# Minibinder variants against a putative arsenate reductase

The target was a putative arsenate reductase from Cystobacterineae. Its binding site was a mostly helical surface, where nonpolar side chains lay among charged and polar ones.

Target sequence: MNTVIFACTHNAGRSQIAAAFFNLLADPAKARAISAGTQPAERLHPEVLATMKEMGVDLGDAKPQRLTPELARSAQILVTLGGLPDAPTVADQKREDWPMEDTVGKSAADVEKIRDTTAAMVSDFVNRHGWERPA

Starting minibinder, 83 residues: SAEQIRVGAELLRIVRNAPSPEEGLEEILAVLEAYMSENEGVYRREIERLRAAGAGDIRRVLRDVAREDDDPDVEFLRRMFRR

Folding the sequences together gives this model.
Amino acid sequence: MNTVIFACTHNAGRSQIAAAFFNLLADPAKARAISAGTQPAERLHPEVLATMKEMGVDLGDAKPQRLTPELARSAQILVTLGGLPDAPTVADQKREDWPMEDTVGKSAADVEKIRDTTAAMVSDFVNRHGWERPA
Amino acid sequence: SAEQIRVGAELLRIVRNAPSPEEGLEEILAVLEAYMSENEGVYRREIERLRAAGAGDIRRVLRDVAREDDDPDVEFLRRMFRR
Repeated sequence: MNTVIFACTHNAGRSQIAAAFFNLLADPAKARAISAGTQPAERLHPEVLATMKEMGVDLGDAKPQRLTPELARSAQILVTLGGLPDAPTVADQKREDWPMEDTVGKSAADVEKIRDTTAAMVSDFVNRHGWERPA
Repeated sequence: SAEQIRVGAELLRIVRNAPSPEEGLEEILAVLEAYMSENEGVYRREIERLRAAGAGDIRRVLRDVAREDDDPDVEFLRRMFRR
């Protein structure tokens, strides 16, 4: 079973959205996601909670966490959202970066667009790795 | 439902990534037809309307189909493709 980490600076928006969609889309026998941040916030952004709830995804219990070197080592792949130069270095770990605007300070409409872009990118990522749920 | 969220995300992927409107529509129809086959005809009306409308602006076609249908199962598509 593969573990993917989605990481951004605060773990209060982009990476939380990505991990949530990943775990909905991927076959749990093949892969799972967690999320983390290099400077974790105290809570998820309210607009992120609201936009995910509109899609039927409740993140009320989700909490930002720090991307420690130990946590980073637990993953086969690290996906960074909007760059993350302060992420821990892990030998032989696959990495990719998804250019993506931060959700901080964005209107509800812009947060919704970020959500939808993230969903599309996660769906593509799951498909590229062959981790889709069985039909 | 979780299955409807998965379909929505896959449709968003197709809309974002399709090389042409025609290829996007074909792939969207394949996704919806697979779901319909397993879920008692869910999306049957959407499939029929998309086939009749043909390939133009994929997002506009999906929005128009969702807007014209009163089926509660279509409400998810409306949320995904509203402006």

All structures and binding effects described here were computed, and none was measured. Each candidate was made from the parent sequence, meaning the best design up to that point, and compared with it. Edited residues always belong to the binder, and the residues they touch belong to the target.

## The two contact helices

The first candidate changed Arg16 to Gly in helix 1 and Glu38 to Asp in helix 2. Arg16 had rested against target Ala120 and Met121, while Glu38 had grazed Ala135. Compared with the parent sequence, the pair was predicted to reduce affinity sharply. No reliable bound arrangement emerged. Glycine may have removed packing and loosened the helix, although its effect was not isolated.

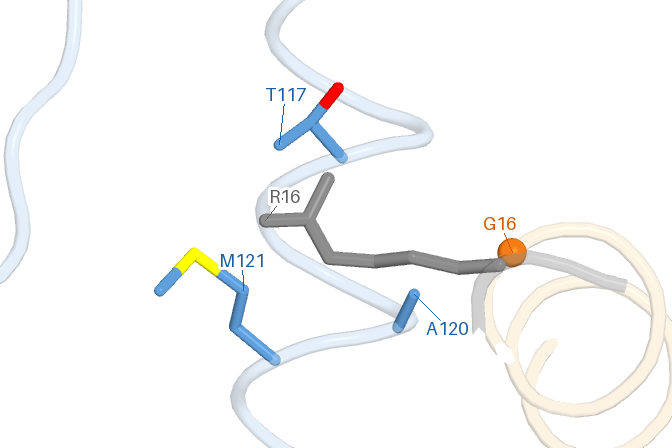
Arg16 to Gly, with the old side chain in gray, the new residue in orange, and target Thr117, Ala120 and Met121 in blue. The close-ups each come from a single predicted structure, whose polar contacts are dashed; the text counts only contacts that most of the models share.

In helix 5, Phe76 to Ile was paired with Arg79 to Lys. Phe76 had made no steady contact, and Arg79 had only brushed target Glu54. Predicted binding against the parent sequence: far stronger. Ile76 settled against Met55, while Lys79 lightly touched Glu54, Met55 and Glu112. Binder Ile5 also gained contact with target Leu24, and binder Ala9 with target Ala119. The smaller, branched isoleucine may have let both helices seat better, but either edit could have contributed. This candidate became the parent sequence.

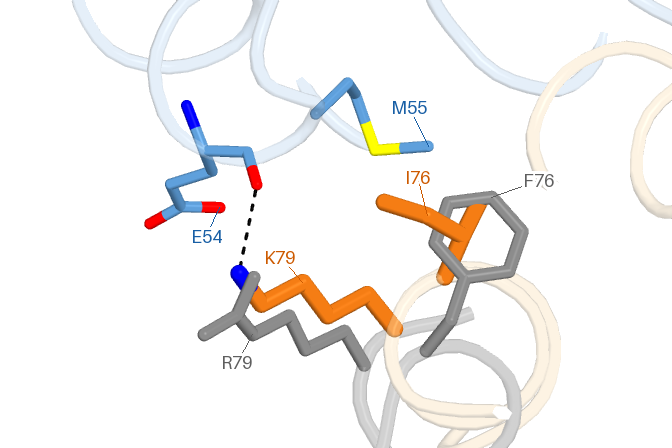
Arg79 to Lys and Phe76 to Ile beside target Glu54 and Met55.

Arg16 to Tyr came with Met80 to Leu in helix 5. The arginine had lain against target Ala120 and Met121, and the methionine against Met55. This variant was expected to bind much worse. Tyr16 met Thr117 and Ala120, and Leu80 still reached Met55. However, the newly gained contacts of binder Ile5 and Ala9 disappeared, as did a hydrogen bond from binder Asn17 to target Asp124, suggesting that helix 1 sat less snugly.

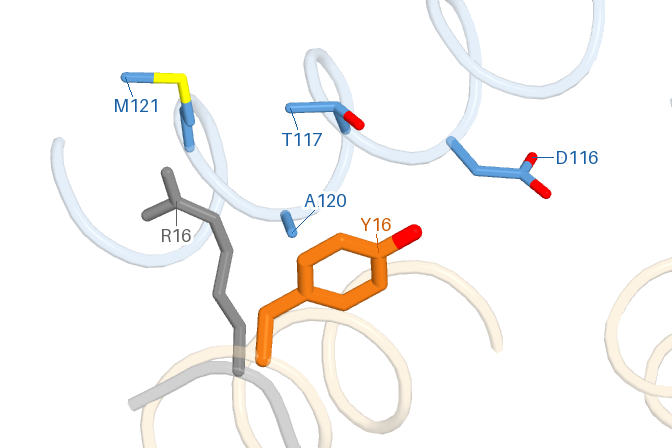
Arg16 to Tyr near target Asp116, Thr117, Ala120 and Met121.

## The face of helix 1

The next candidate combined Arg6 to Trp, Arg13 to Tyr and Lys79 to Tyr. Arg6 had hydrogen-bonded to the backbone of target Leu24 and touched Leu24, Leu25 and the like-charged Arg133. Arg13 had covered Ala120, Ser123 and Asp124, hydrogen-bonding to Ser123, while Lys79 had skimmed Glu54, Met55 and Glu112. The edits were predicted to lower affinity greatly. The binder could not be placed with confidence, perhaps because rigid rings could not reproduce the arginines' reach and hydrogen bonding.

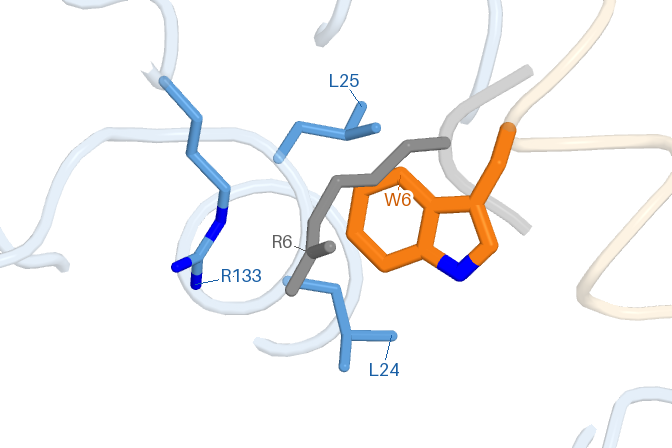
Arg6 to Trp beside target Leu24, Leu25 and Arg133.

Ala9 to Met and Leu12 to Lys altered the middle of helix 1. Ala9 had nestled against target Leu25 and Ala119, and Leu12 against Asp116 and Ala120. Modelled binding versus the parent sequence: far weaker. No convincing complex formed. Methionine may have crowded a tight space, and partly burying a lysine may have cost more than the nearby aspartate could repay.

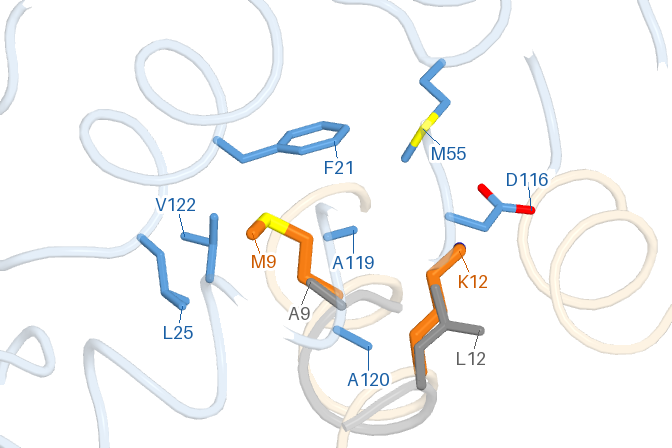
Ala9 to Met and Leu12 to Lys among target residues including Leu25, Asp116, Ala119 and Ala120.

Another candidate joined Glu10 to Ser with Leu12 to Lys and Lys79 to Tyr. Glu10 had grazed target Ser123, Leu12 had contacted Asp116 and Ala120, and Lys79 had lain loosely by Glu54, Met55 and Glu112. The variant was computed to bind much worse, and its position was unresolved. Lys12 and Tyr79 had each appeared in a poor candidate already, which made both suspect without separating their effects.

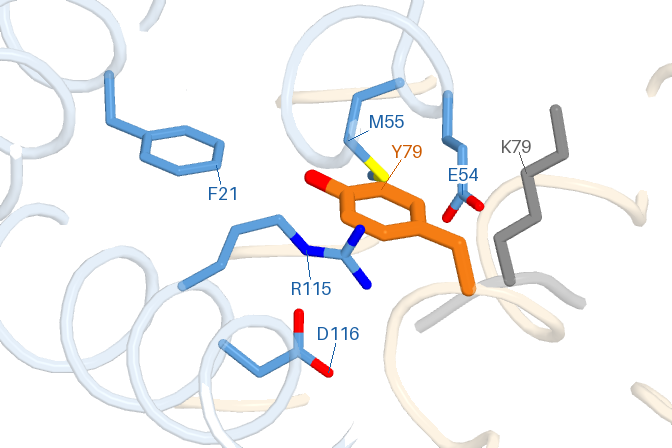
Lys79 to Tyr, laid onto the parent's pose, near target Phe21, Glu54, Met55, Arg115 and Asp116.

## The Met55 patch and the rim of the site

Ile76 to Ala was combined with Arg83 to Glu at the binder's tail. Ile76 had leaned on target Met55, and Arg83 had just reached Glu112. The pair was predicted to reduce affinity severely, and no dependable pose was found. Alanine probably gave up nonpolar contact, while the new glutamate may have been repelled by Glu112.

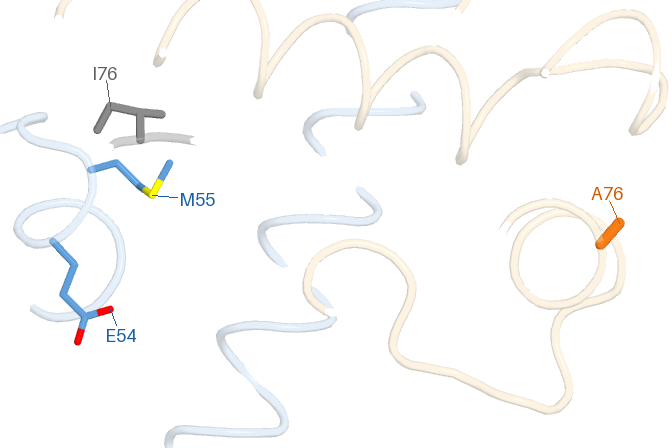
Ile76 to Ala, laid onto the parent's pose, beside target Glu54 and Met55.

Asn17 to Ile, Glu38 to Ile and Ile76 to Lys came next. Asn17, in helix 1, had hydrogen-bonded to target Asp124, Glu38 had lacked a steady partner, and Ile76 had touched Met55. Expected binding relative to the parent sequence: far weaker. The bound arrangement was uncertain. Isoleucine's side chain could not replace the hydrogen bond, and lysine put a charge beside a nonpolar residue, so either might have hurt.

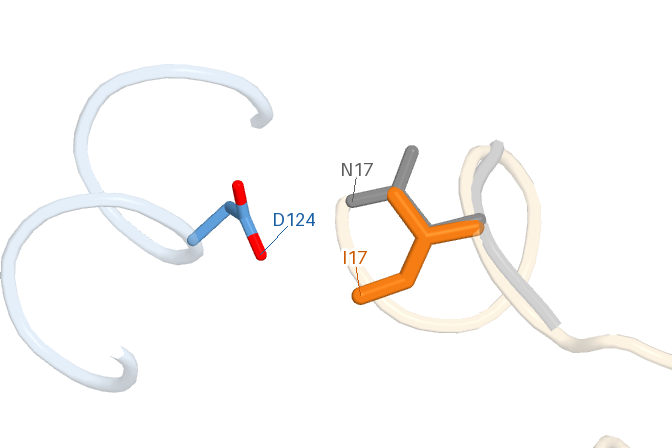
Asn17 to Ile beside target Asp124.

Glu10 to Ser was then paired with Glu38 to Ile. Only Glu10 had touched the target, faintly, at Ser123. The variant bound much worse in the prediction, with no trustworthy placement. The sparse contacts of these positions did not explain so large a loss.

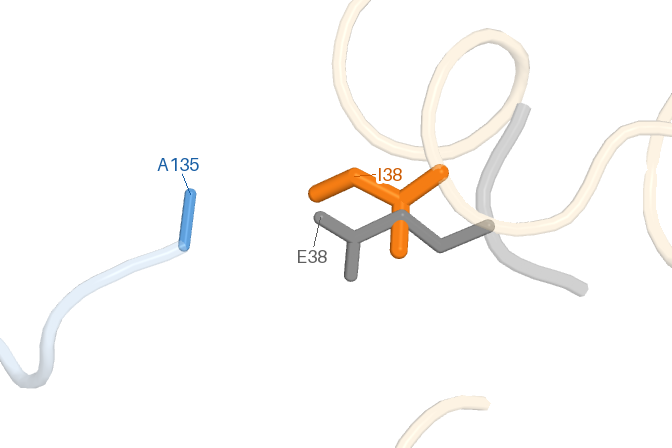
Glu38 to Ile, laid onto the parent's pose, near target Ala135.

Leu12 to Ala, Ile76 to Ala and Lys79 to Leu spanned both contact helices. Leu12 had met target Asp116 and Ala120, Ile76 had met Met55, and Lys79 had brushed Glu54, Met55 and Glu112. Together the edits were predicted to cut affinity greatly. Leu79 lay against Glu54 and Met55 and made a backbone hydrogen bond to Arg115, and binder Met80 reached target Asp116. But Ala12 kept only Ala120, Ala76 lost steady contact, binder Arg6 stopped packing against Leu24, and binder Asn17 lost its bond to Asp124. The losses apparently outweighed the gains.

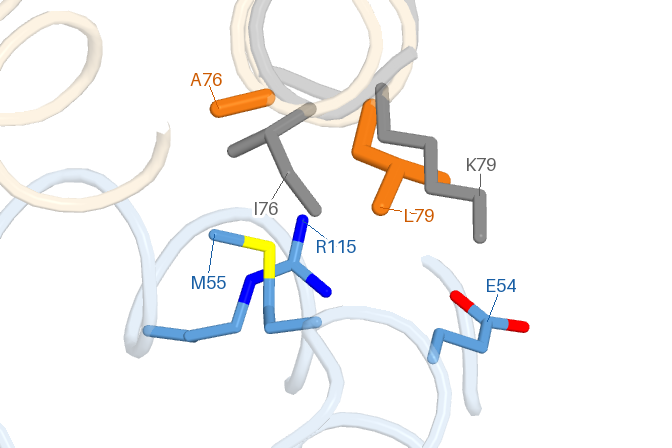
Lys79 to Leu and Ile76 to Ala beside target Glu54, Met55 and Arg115.

## Around target Ser123 and Ala135

The following candidate carried Glu10 to Asn, Glu38 to Gln and, in helix 4, Ile58 to Leu. Glu10 had grazed target Ser123, and the others had made no lasting contact. Predicted binding against the parent sequence: stronger. Asn10 hydrogen-bonded to Ser123 and Gln38 brushed Ala135, although binder Arg16 lost contact with target Met121. An amide suits a serine hydroxyl, so the new bond was a plausible cause, but no edit was tested alone. All three were carried forward into the new parent sequence.

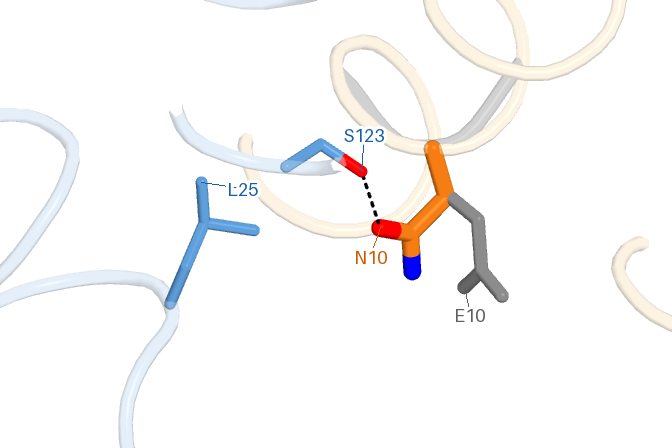
Glu10 to Asn beside target Leu25 and Ser123.

Gln38 to Tyr, Lys79 to Arg and Met80 to His were made together. In the new parent, Gln38 had skimmed target Ala135, Lys79 had contacted Glu54 and Met55 and hydrogen-bonded to the Glu54 backbone, and Met80 had rested on Phe21 and Met55. The variant was expected to bind much worse, and no clear pose emerged. Polar, rigid histidine may have fitted the nonpolar patch poorly, though the other edits could also have mattered.

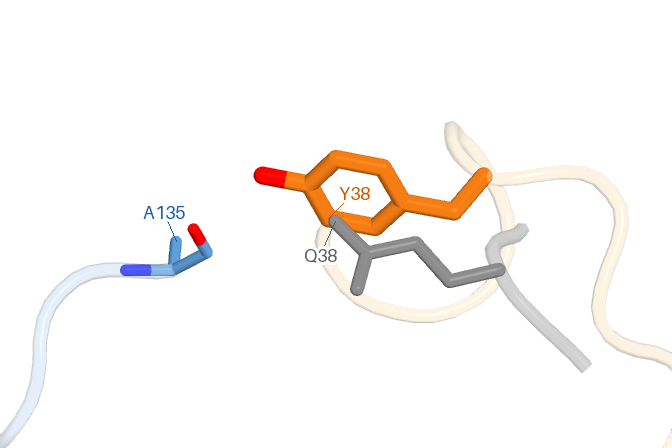
Gln38 to Tyr, laid onto the parent's pose, near target Ala135.

Arg6 to Thr accompanied Arg13 to Tyr. Arg6 had touched target Leu24, Leu25 and Arg133, and Arg13 had stretched across Ala120, Ser123, Asp124 and Asn127. Compared with the parent sequence, the pair was predicted to reduce affinity sharply. The complex could not be modelled reliably. As with the earlier replacement of both arginines, losing their hydrogen bonds to the Leu24 backbone and Ser123 was a possible cause.

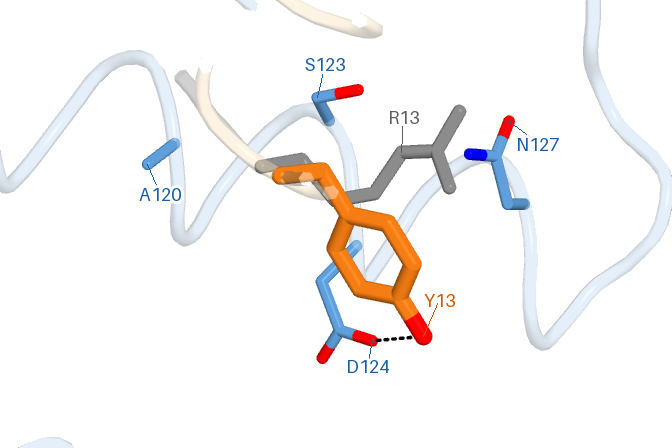
Arg13 to Tyr beside target Ala120, Ser123, Asp124 and Asn127.

## The N-terminal edge of helix 1

Ala2 to Glu was paired with Met36 to Ala in helix 2. Ala2 had lightly touched target Leu24, and Met36 had made no steady contact. Computed binding versus the parent sequence: about equivalent. Glu2 lay against Leu24, while Ala36 had no regular partner, so the added edge contact seemed to bring little. Neither edit was kept.

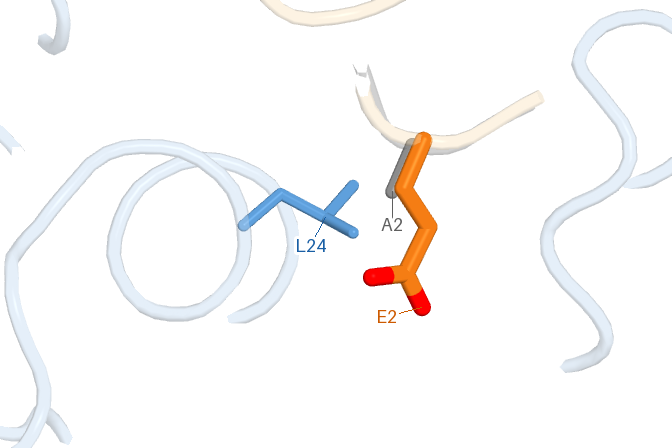
Ala2 to Glu beside target Leu24.

Ala2 to Glu was also tried with Asp73 to Asn in helix 5. Ala2 had grazed target Leu24, and Asp73 had lacked a steady target partner. This variant was predicted to bind much worse. The binder shifted, neither new residue held a contact, and binder Asn10 lost its bond to target Ser123. Since Glu2 had just been tolerated, suspicion fell on Asn73 or the combination, though direct contacts did not explain the shift.

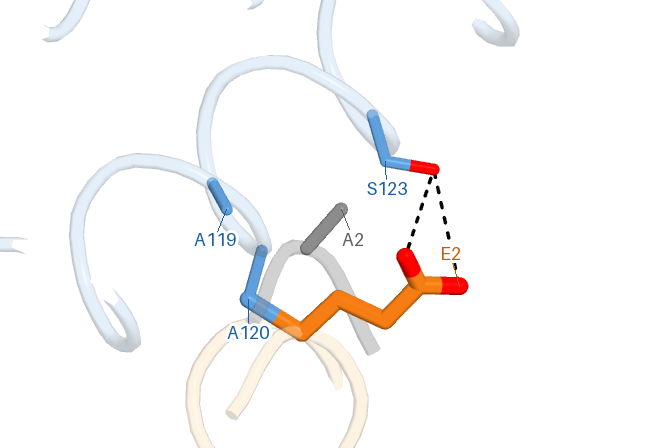
Ala2 to Glu, with the parent binder laid onto the new pose and target Ala119, Ala120 and Ser123 drawn.

## The center of the interface

Arg13 to Leu came with Lys79 to Arg. Arg13 had touched target Ala120, Ser123, Asp124 and Asn127, and Lys79 had engaged Glu54 and Met55. The edits were predicted to lower affinity greatly. Leu13 reached only Asp124, and Arg79 kept the Glu54 backbone bond but left Met55. Binder Arg6 and Ala9 also lost their hold on target Leu24 and Leu25, respectively. Leucine was probably too short and nonpolar to stand in for arginine, though both edits may have contributed.

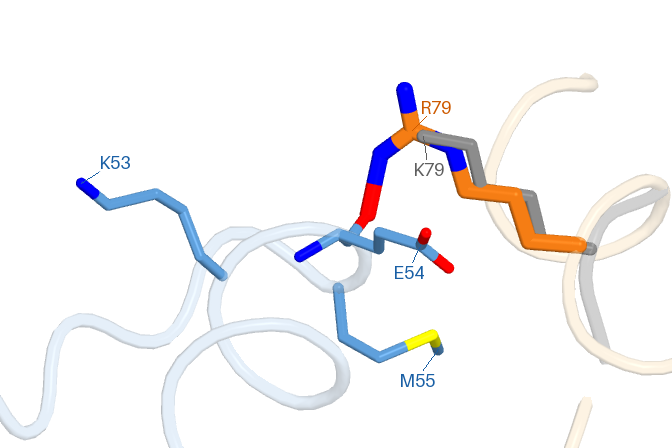
Lys79 to Arg beside target Lys53, Glu54 and Met55.

Ile14 to Arg, in helix 1, was combined with Met80 to Leu. Ile14 had made no steady target contact, whereas Met80 had rested on Phe21 and Met55. Modelled binding against the parent sequence: far weaker. No credible placement was found. Arginine may have disturbed the binder's own packing, or branched leucine may have fitted less well than flexible methionine.

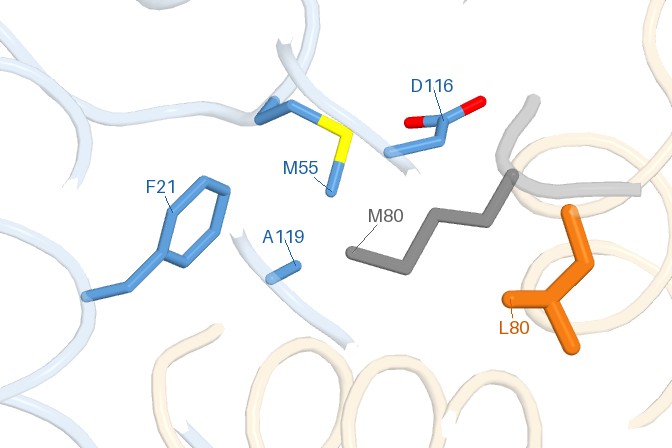
Met80 to Leu among target Phe21, Met55, Asp116 and Ala119.

Asn10 to Leu was paired with Leu12 to Ala. Asn10 had hydrogen-bonded to target Ser123, and Leu12 had covered Asp116 and Ala120. The variant was expected to bind much worse, and its pose remained uncertain. Removing a hydrogen-bonding group and nearby nonpolar bulk together probably loosened helix 1 from the site.

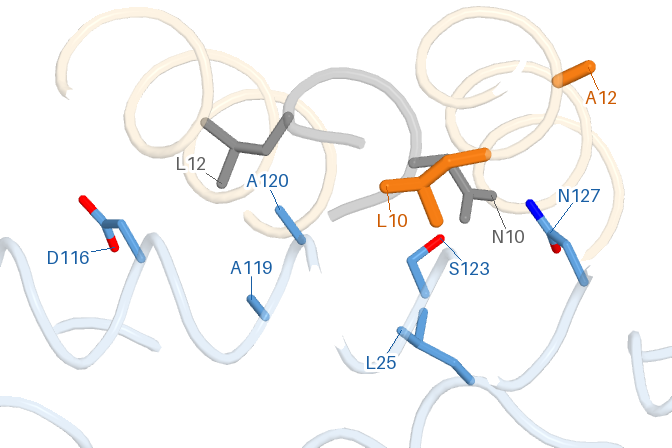
Asn10 to Leu and Leu12 to Ala near target residues including Asp116, Ala120 and Ser123.

## The whole interface

The best design overall carried Glu10 to Asn, Glu38 to Gln, Ile58 to Leu, Phe76 to Ile and Arg79 to Lys. It was predicted to bind far better than the start, with a confidently modelled interface.

Final sequence: SAEQIRVGANLLRIVRNAPSPEEGLEEILAVLEAYMSQNEGVYRREIERLRAAGAGDLRRVLRDVAREDDDPDVEILRKMFRR

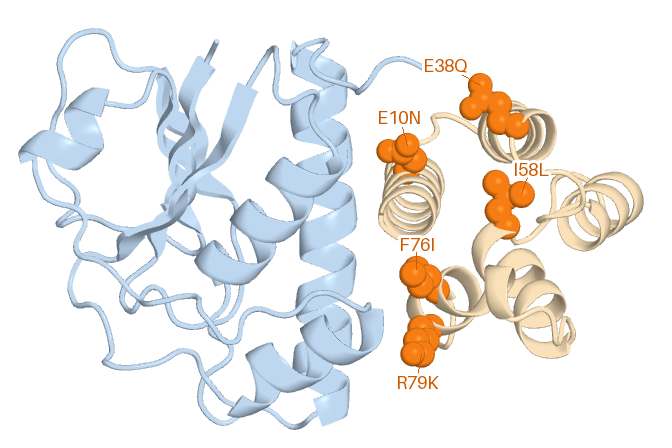
The final complex, with the target in pale blue, the binder in pale orange, and side chains that differ from the start as orange spheres.

Because edits always came in groups, preferences at single positions remained inferences. On binder helix 1, the predictions favored nonpolar Ile5 against target Phe21, Leu24 and Met55, a small Ala9 against Leu25 and Ala119, and a larger Leu12 against Asp116 and Ala120. Around these they favored long or hydrogen-bonding side chains: Arg6 at the target's Leu24 backbone, Asn10 and Arg13 at its Ser123, Arg16 over its Ala120, and Asn17 at its Asp124.

On binder helix 5, they favored aliphatic Ile76 near target Met55, flexible Met80 against Phe21 and Met55, and Lys79 reaching the Glu54 backbone. Just beyond, binder Arg82 formed salt bridges with target Glu54 and Glu112, although it was never varied.

The predictions disfavored candidates that shrank or charged binder positions 12 and 76, enlarged position 9, or replaced Met80 or the contacting arginines of helix 1. Overall, they favored a closely fitted nonpolar center bordered by hydrogen bonds.